How can a small helical protein grip a surface where charged side chains, exposed backbone and hydrophobic patches lie side by side? It must cover the nonpolar parts while giving partners to the polar groups it takes out of water. Here that surface is formed by strands and loops of a DUF3757 domain-containing protein from Enterobacteriaceae, and the design is an 85-residue minibinder.

Target sequence: MWWSKTLILGSLAWLFSSSVFAGKVSCPPVLKEGNKTHRMNLVDVFVGPPEERASLLPDTDEKMVWTLKDSQDYAKKHNTSVFLVCQYKGTHKTATVKVPTTAQKCSAWYGDSKEELYASCE

Starting binder: DEEKQKKVLEIILERVKKTEPEDLLDVLEDIFDEVREMGFSPRMLHVIQKNLFYFSEMPKEEVIAIVEEMLEKGNYDFKSLPFFQ

This is the structural model for those sequences.
């Protein structure tokens, strides 16, 4: 004696909670390594994998800004991406962030002190 | 600008020669703290800092050899190093 249980799936439920934000990505300003924390001290923008060392210079002498139009066009043509690479004081560890294809600019700036480097692409 | 870059190369050579291998990253980061005060543009500071990071990833003897060759040949341009592109 056994029963076949027929489950009727009577509804499609939205099972994802989506937070739609602008296509902004950023470097973690701090990196943990064991019990140590490291502040970000250098930011680079690469077209293609960072191992290929195709990094970009900032647009101008005065500001850490990278305009991405040509880089995104190149990345699309070659089936690769723009990457934001974040480096940290006192360690060789890095964070690599894939930049969304919709982002038009990366920027890096200092907060209230020269010890507080930030970076994002949008 | 080129004269300042020459001075940075001389500082690197002098201090890296005295540095224990395990301290190389810290010494190069300390050098950069001094470089920040030398009046370079933000773009050039970025270039120098990238090169110092790549130097920190190689044996100190290789850093010494690279910097000695640059100084000997009168090439003081950090943008000429192969760590770009």

All structures and binding effects here come from computation, not experiment. Each variant carries replacements in the parent, the best binder so far.

Binder Pro42, in helix 3, rests against target Glu62. Suppose P42M were present. Would the design become a poorer binder?

Prediction: No, a better one. Met42 lies along target Glu62, Lys63 and Met64 and makes a backbone hydrogen bond with Asp61. Elsewhere, binder Arg36 gains a hydrogen bond to target Tyr110. Methionine probably helps through its flexible, nonpolar reach and the backbone NH that proline lacks. P42M is carried forward.

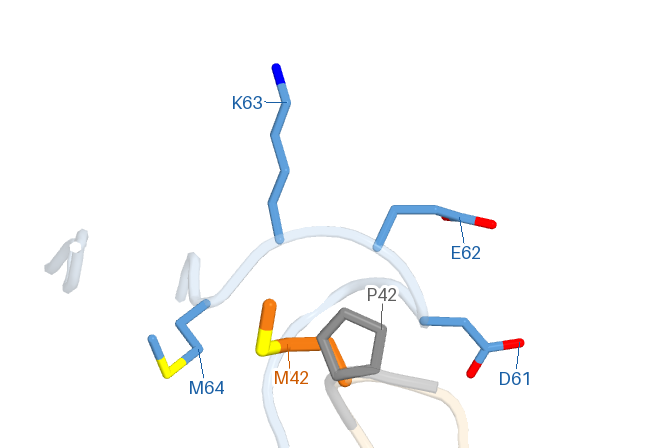
P42M beside target Asp61 to Met64, with the old side chain gray, the new one orange and target residues blue. Only one of the repeated predictions is pictured each time, with dashes for its possible hydrogen bonds; some don't hold up in repeat predictions, and the text doesn't count them.

Binder Asp26, in helix 2, only grazes target Gly90. Is the D26K variant an improvement over the parent?

Prediction: No, it's on par. Lys26 finds no lasting partner, which may explain why reversing the charge matters so little. The parent stays.

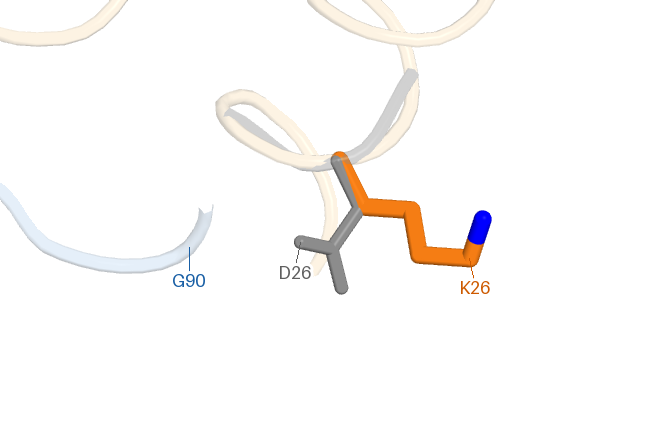
D26K near target Gly90.

Binder Ser41, in a loop, touches target Asp61, while Phe53 in helix 3 lies against target Gln87 and His92. Do S41K and F53W together damage binding?

Prediction: They don't; binding improves. Lys41 still touches Asp61, and Trp53 meets target Gln87 and Thr94, although binder Arg36 and Arg43 each lose a hydrogen bond. A broader ring or a positive charge beside an acidic loop could be responsible. Both replacements are kept.

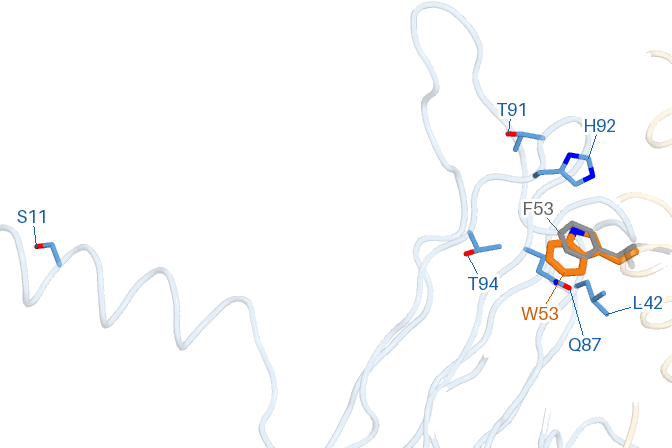
F53W among target Gln87, His92 and Thr94.

Binder Glu29, in helix 2, leans on target Lys89 and hydrogen-bonds to the Gly90 backbone; binder Lys41 touches target Asp61. Does the variant with E29W and K41M show enhanced affinity over the parent?

Prediction: No, greatly diminished. Trp29 contacts target Asn41, Leu42 and Lys89 but loses the hydrogen bond, while Met41 stays against Asp61. Added bulk may be a poor trade for that polar link, though neither replacement is tested alone. Both are dropped.

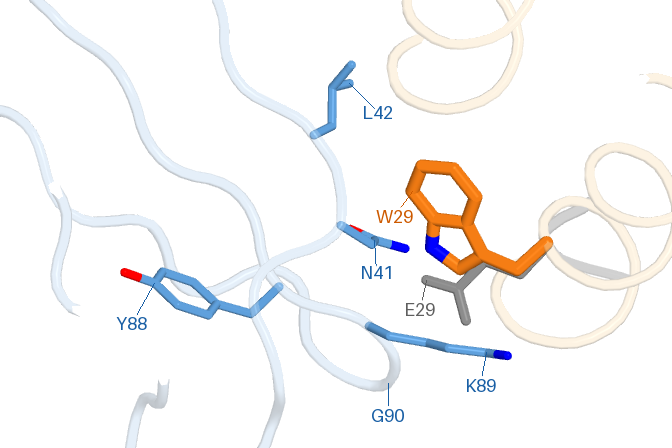
E29W beside target Asn41, Leu42, Lys89 and Gly90.

Binder Leu25, in helix 2, covers target Gly90, Thr91 and His92, and its neighbor Asp26 brushes Gly90. Does combining L25V with D26A hurt or help binding?

Prediction: It hurts badly. Val25 scarcely reaches His92, Ala26 has no stable contact, and binder Ser56 loses a hydrogen bond to His92. Since position 26 tolerates lysine, shortening Leu25 is the likelier cause. The parent stands.

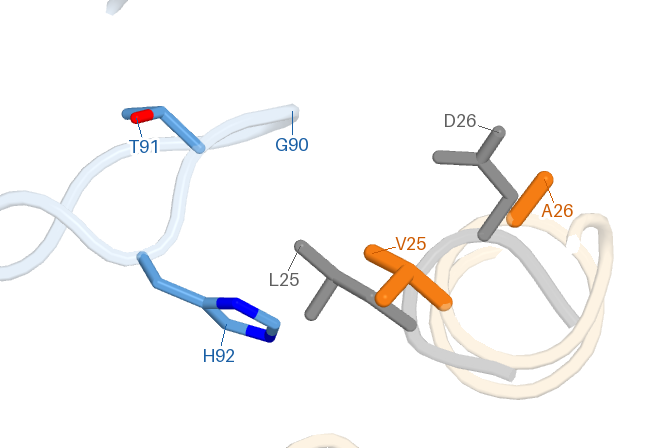
L25V and D26A by target Gly90, Thr91 and His92.

Binder Met42 runs along the target loop from Asp61 to Met64. Suppose M42Y were present. Would the design bind more poorly?

Prediction: Yes, more poorly. Tyr42 makes a backbone hydrogen bond with Asp61 and touches most of that stretch, but misses Met64. A rigid ring probably follows the loop less well, and methionine is retained.

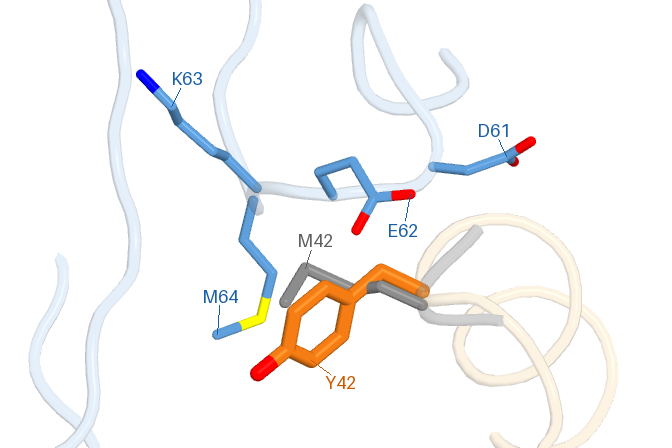
M42Y alongside target Asp61, Glu62, Lys63 and Met64.

Binder Phe83, in the terminal loop, has only a glancing contact with target Arg53. Is the F83L variant an improvement over the parent?

Prediction: No, it's about level. Leu83 is just as marginal, suggesting that the ring contributes little, even though a few contacts shift elsewhere. The parent is unchanged.

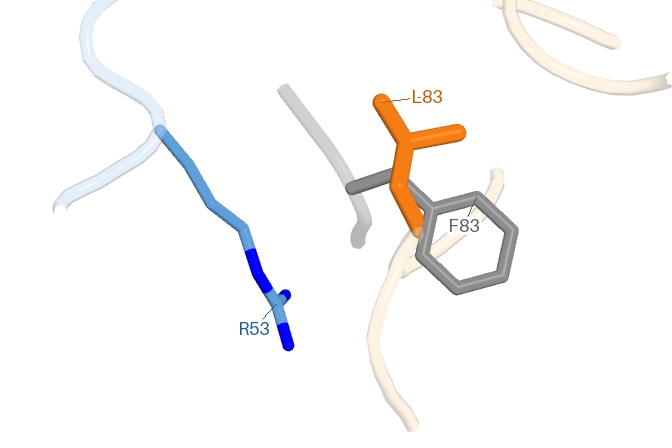
F83L near target Arg53.

Binder Phe84, in the same loop, just skims target Ser55. Does F84I damage binding?

Prediction: It doesn't; binding is stable. Ile84 brushes target Arg53 instead, apparently exchanging one faint contact for another. It is not adopted.

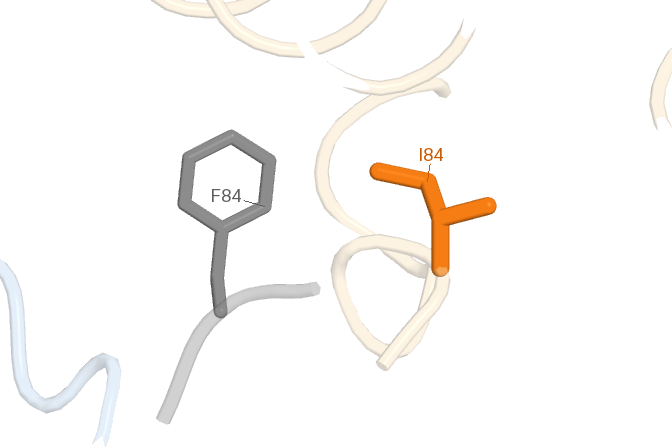
F84I, with the old binder laid onto the new pose and no target residue close enough to draw.

Binder Gln49, in helix 3, hydrogen-bonds to the backbone of target Asn41 and sits against Leu42. Does the Q49L variant show enhanced affinity?

Prediction: No, diminished. Leu49 keeps the Leu42 contact, but its hydrocarbon side chain cannot form the hydrogen bond. That loss seems to outweigh a new salt bridge between binder Asp33 and target Lys89. Gln49 stays.

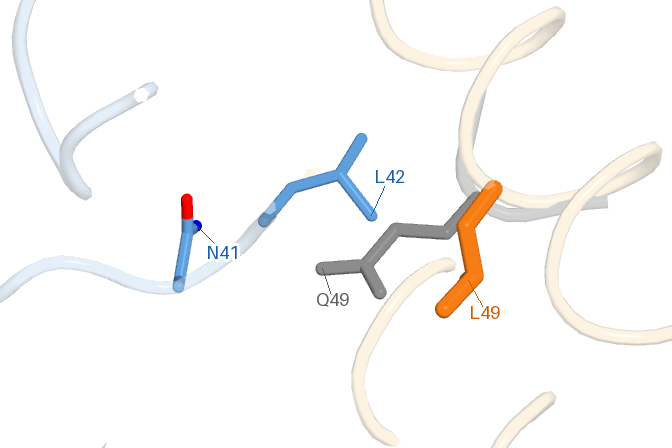
Q49L beside target Asn41 and Leu42.

Binder Gln49 engages target Asn41 and Leu42, while binder Trp53 covers target Gln87 and Thr94. Do Q49S and W53S together hurt or help binding?

Prediction: They hurt greatly. Ser49 touches Leu42 without bonding to Asn41, Ser53 trades ring packing for a hydrogen bond to Gln87, and binder Ser56 loses a bond to target His92. The serines are probably too small to fill this part of the interface, and neither is kept.

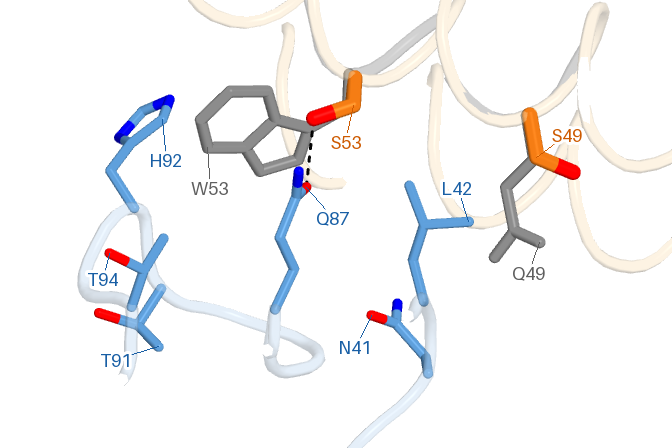
W53S and Q49S with target Asn41, Leu42, Gln87 and Thr94.

Binder Arg43, in helix 3, contacts target Leu57, Thr60 and Asp61 and bonds to the Pro58 backbone, as binder Glu29 does to that of target Gly90. Suppose E29W and R43V were present. Would this be a poorer binder?

Prediction: Yes, a far poorer one. Trp29 meets target Asn41 and Lys89; Val43 touches Pro58 and Asp61, with a backbone bond to the latter. Both original side-chain hydrogen bonds disappear, and either loss could matter. The variant is discarded.

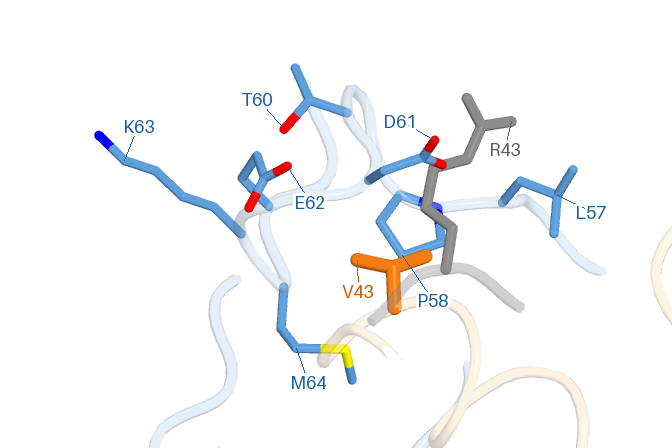
R43V by target Leu57, Pro58, Thr60 and Asp61.

Binder Trp53 rests on target Gln87 and Thr94. Is the W53Y variant an improvement over the parent?

Prediction: No, it's on par. Tyr53 contacts target Leu42, Gln87 and His92 and hydrogen-bonds to the His92 backbone, plausibly compensating for its smaller ring. Trp53 remains.

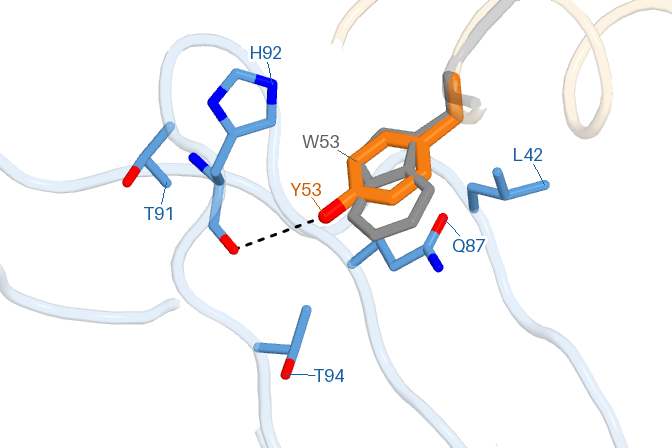
W53Y among target Leu42, Gln87, His92 and Thr94.

In helix 3, binder His46 hydrogen-bonds to target Asp44 and touches Pro58, while binder Glu57 grazes target Arg53 and His92. Do H46W and E57K together damage binding?

Prediction: They don't; binding improves. Trp46 nestles against target Leu42, Asp44, Leu57, Pro58 and Trp66 and bonds to the Val43 backbone. Lys57 settles on His92, and binder Arg43 gains polar links to target Asp59 and Asp61. The indole appears to suit a largely nonpolar patch with a backbone acceptor, though Lys57 may contribute. Both replacements join the parent.

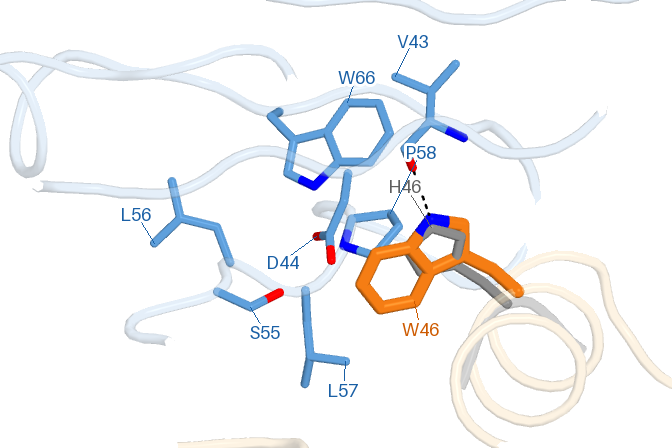
H46W among target Val43, Asp44, Leu57, Pro58 and Trp66.

Binder Trp46 occupies that patch, and binder Glu29 holds target Lys89 and Gly90. Does the variant with E29W and W46H show enhanced affinity?

Prediction: No, sharply diminished. His46 reaches only target Asp44 and Pro58, and binder Arg43 loses its added links. Trp29 touches target Asn41, Leu42 and Lys89 but again forfeits the Gly90 bond. Both sites probably suffer, and the parent stands.

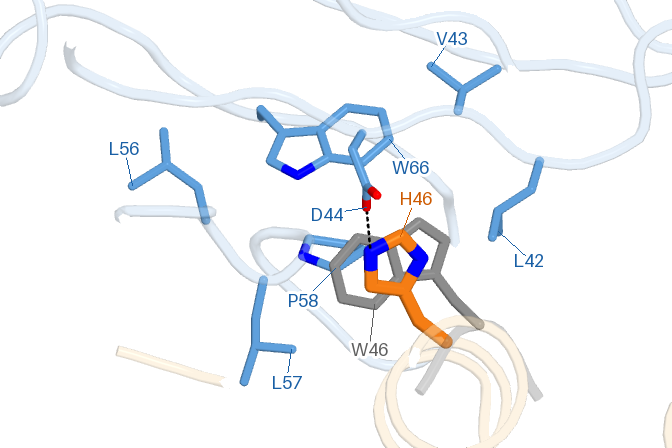
W46H with target Leu42, Asp44, Pro58 and Trp66.

Binder Met42 spans target Asp61 to Met64, and binder Trp46 bonds to target Val43 amid its nonpolar contacts. Does pairing M42Y with W46F hurt or help binding?

Prediction: It hurts severely. Tyr42 again misses Met64. Phe46 keeps most of the packing but not the Val43 bond, and binder Arg43 loses its salt bridge to Asp61. M42Y is unfavorable alone in an earlier parent, and removing the indole NH may add to the cost. Neither is retained.

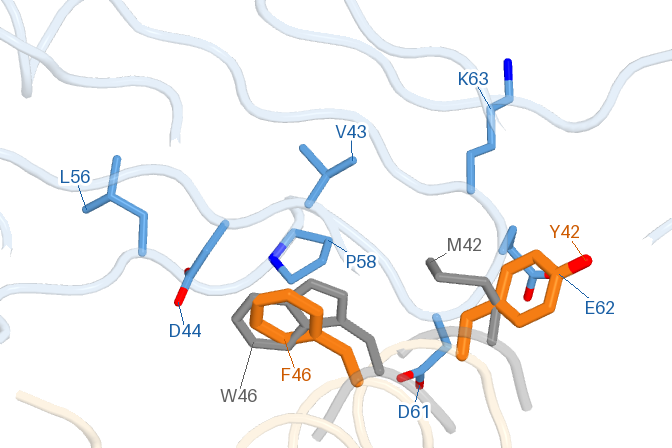
W46F and M42Y near target Val43, Pro58, Asp61 and Glu62.

Binder Lys41 touches target Asp61, while binder Trp46 reaches target Leu42, Pro58, Trp66 and their neighbors. Suppose K41D and W46L were present. Would binding be poorer?

Prediction: Yes, poorer. Leu46 contacts only Pro58, Asp41 places a negative charge beside Asp61, and binder Glu37 loses its salt bridge to target Lys114. Reduced packing and repulsion are both plausible causes. The parent stays.

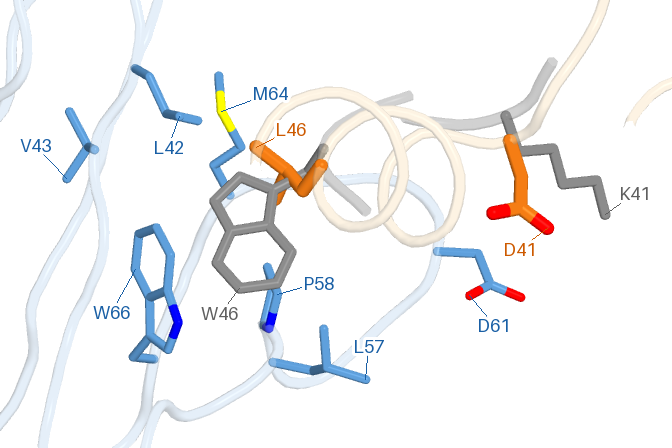
W46L and K41D with target Leu42, Pro58, Asp61 and Trp66.

Binder Gln49 bonds to the backbone of target Asn41, and Ser56, farther along helix 3, bonds to target His92. Is the variant with Q49R and S56T an improvement?

Prediction: No, it's a large step backward. Arg49 bonds to Asn41, though no longer to its backbone; Thr56 preserves the His92 bonds, but binder Leu25 loses contact with His92. These modest shifts do not fully explain so large a drop. Both replacements are set aside.

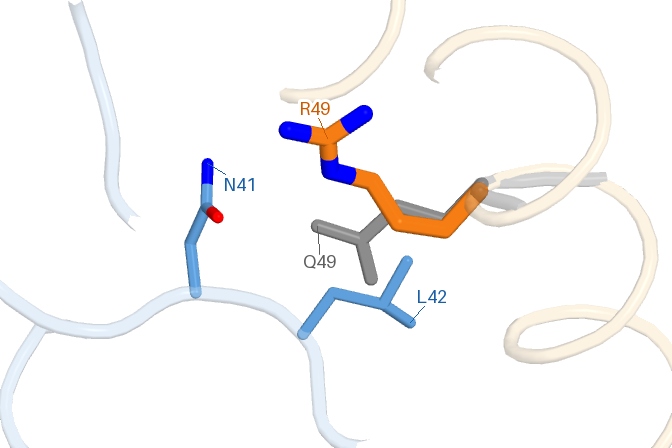
Q49R beside target Asn41 and Leu42.

In helix 2, binder Glu29 engages target Lys89 and Gly90, and binder Glu37 forms a salt bridge with target Lys114. Do E29R and E37Q together damage binding?

Prediction: They do; binding suffers greatly. Arg29 loses the Gly90 bond and brings positive charge near Lys89, while Gln37 has no lasting partner. Together they probably spoil the charge match with these lysines, and both glutamates stay.

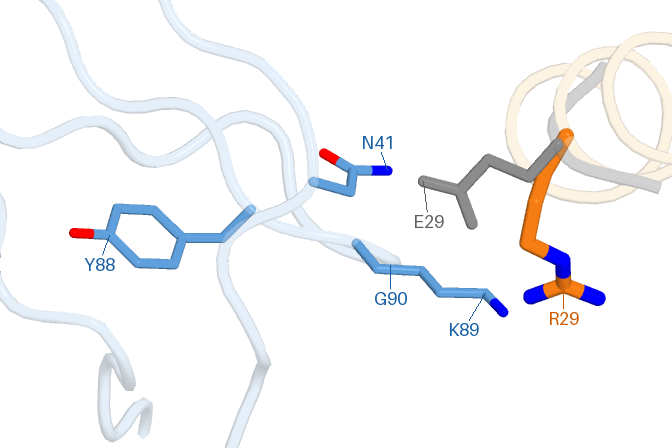
E29R near target Tyr88, Lys89 and Gly90.

Binder Glu29 bonds to target Gly90, and binder Met42 follows target Asp61 to Met64. Does the variant with E29N and M42N show enhanced affinity?

Prediction: No, diminished. Asn29 touches target Lys89 without the Gly90 bond. Asn42 bonds to the backbones of target Asp61 and Glu62 but gives up Lys63 and Met64. Shorter reach at either position may outweigh a new salt bridge from binder Lys41 to Asp61. The parent is retained.

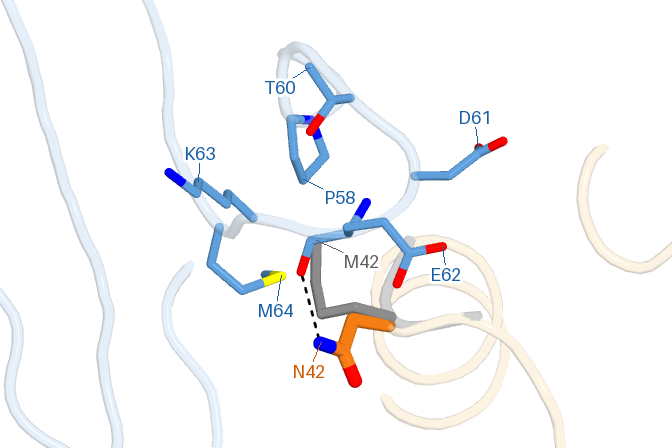
M42N alongside target Asp61, Glu62, Lys63 and Met64.

The best design overall carries S41K, P42M, H46W, F53W and E57K. It is predicted to bind far better than the start, with a confidently modelled interface.

Final binder: DEEKQKKVLEIILERVKKTEPEDLLDVLEDIFDEVREMGFKMRMLWVIQKNLWYFSKMPKEEVIAIVEEMLEKGNYDFKSLPFFQ

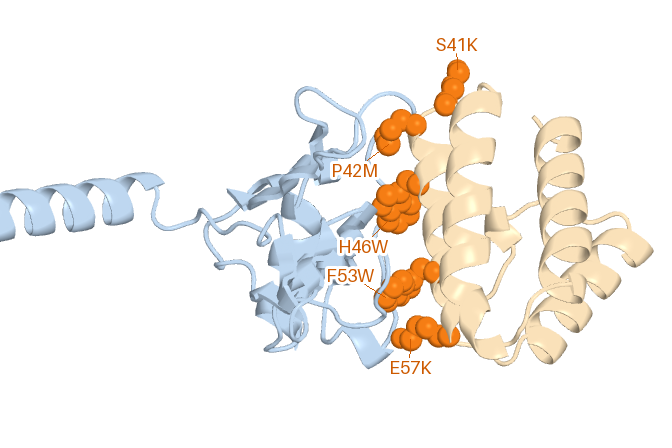
The final complex, with the target pale blue, the binder pale orange and side chains that differ from the start as orange spheres.

The predictions favor a binder whose helix 3 combines packing with hydrogen bonds to the target backbone: flexible methionine at 42, tryptophan at 46, glutamine at 49, and tryptophan or tyrosine at 53. Binder Arg43 and Ser56 add polar links, while helix 2 supplies Leu25 against the target's Gly90 to His92 loop and glutamates at 29 and 37 facing target lysines. Single replacements support the choices at 42, 49 and 53; the others, including the lysines at 41 and 57, rest on paired changes.

Binder positions 26, 83 and 84 appear tolerant of the replacements tried. The predictions disfavor tyrosine at 42 and leucine at 49 and, on the evidence of pairs, tryptophan at 29, smaller side chains at 25 and 46, serine at 49 and 53, and like charges beside target Asp61 or Lys89.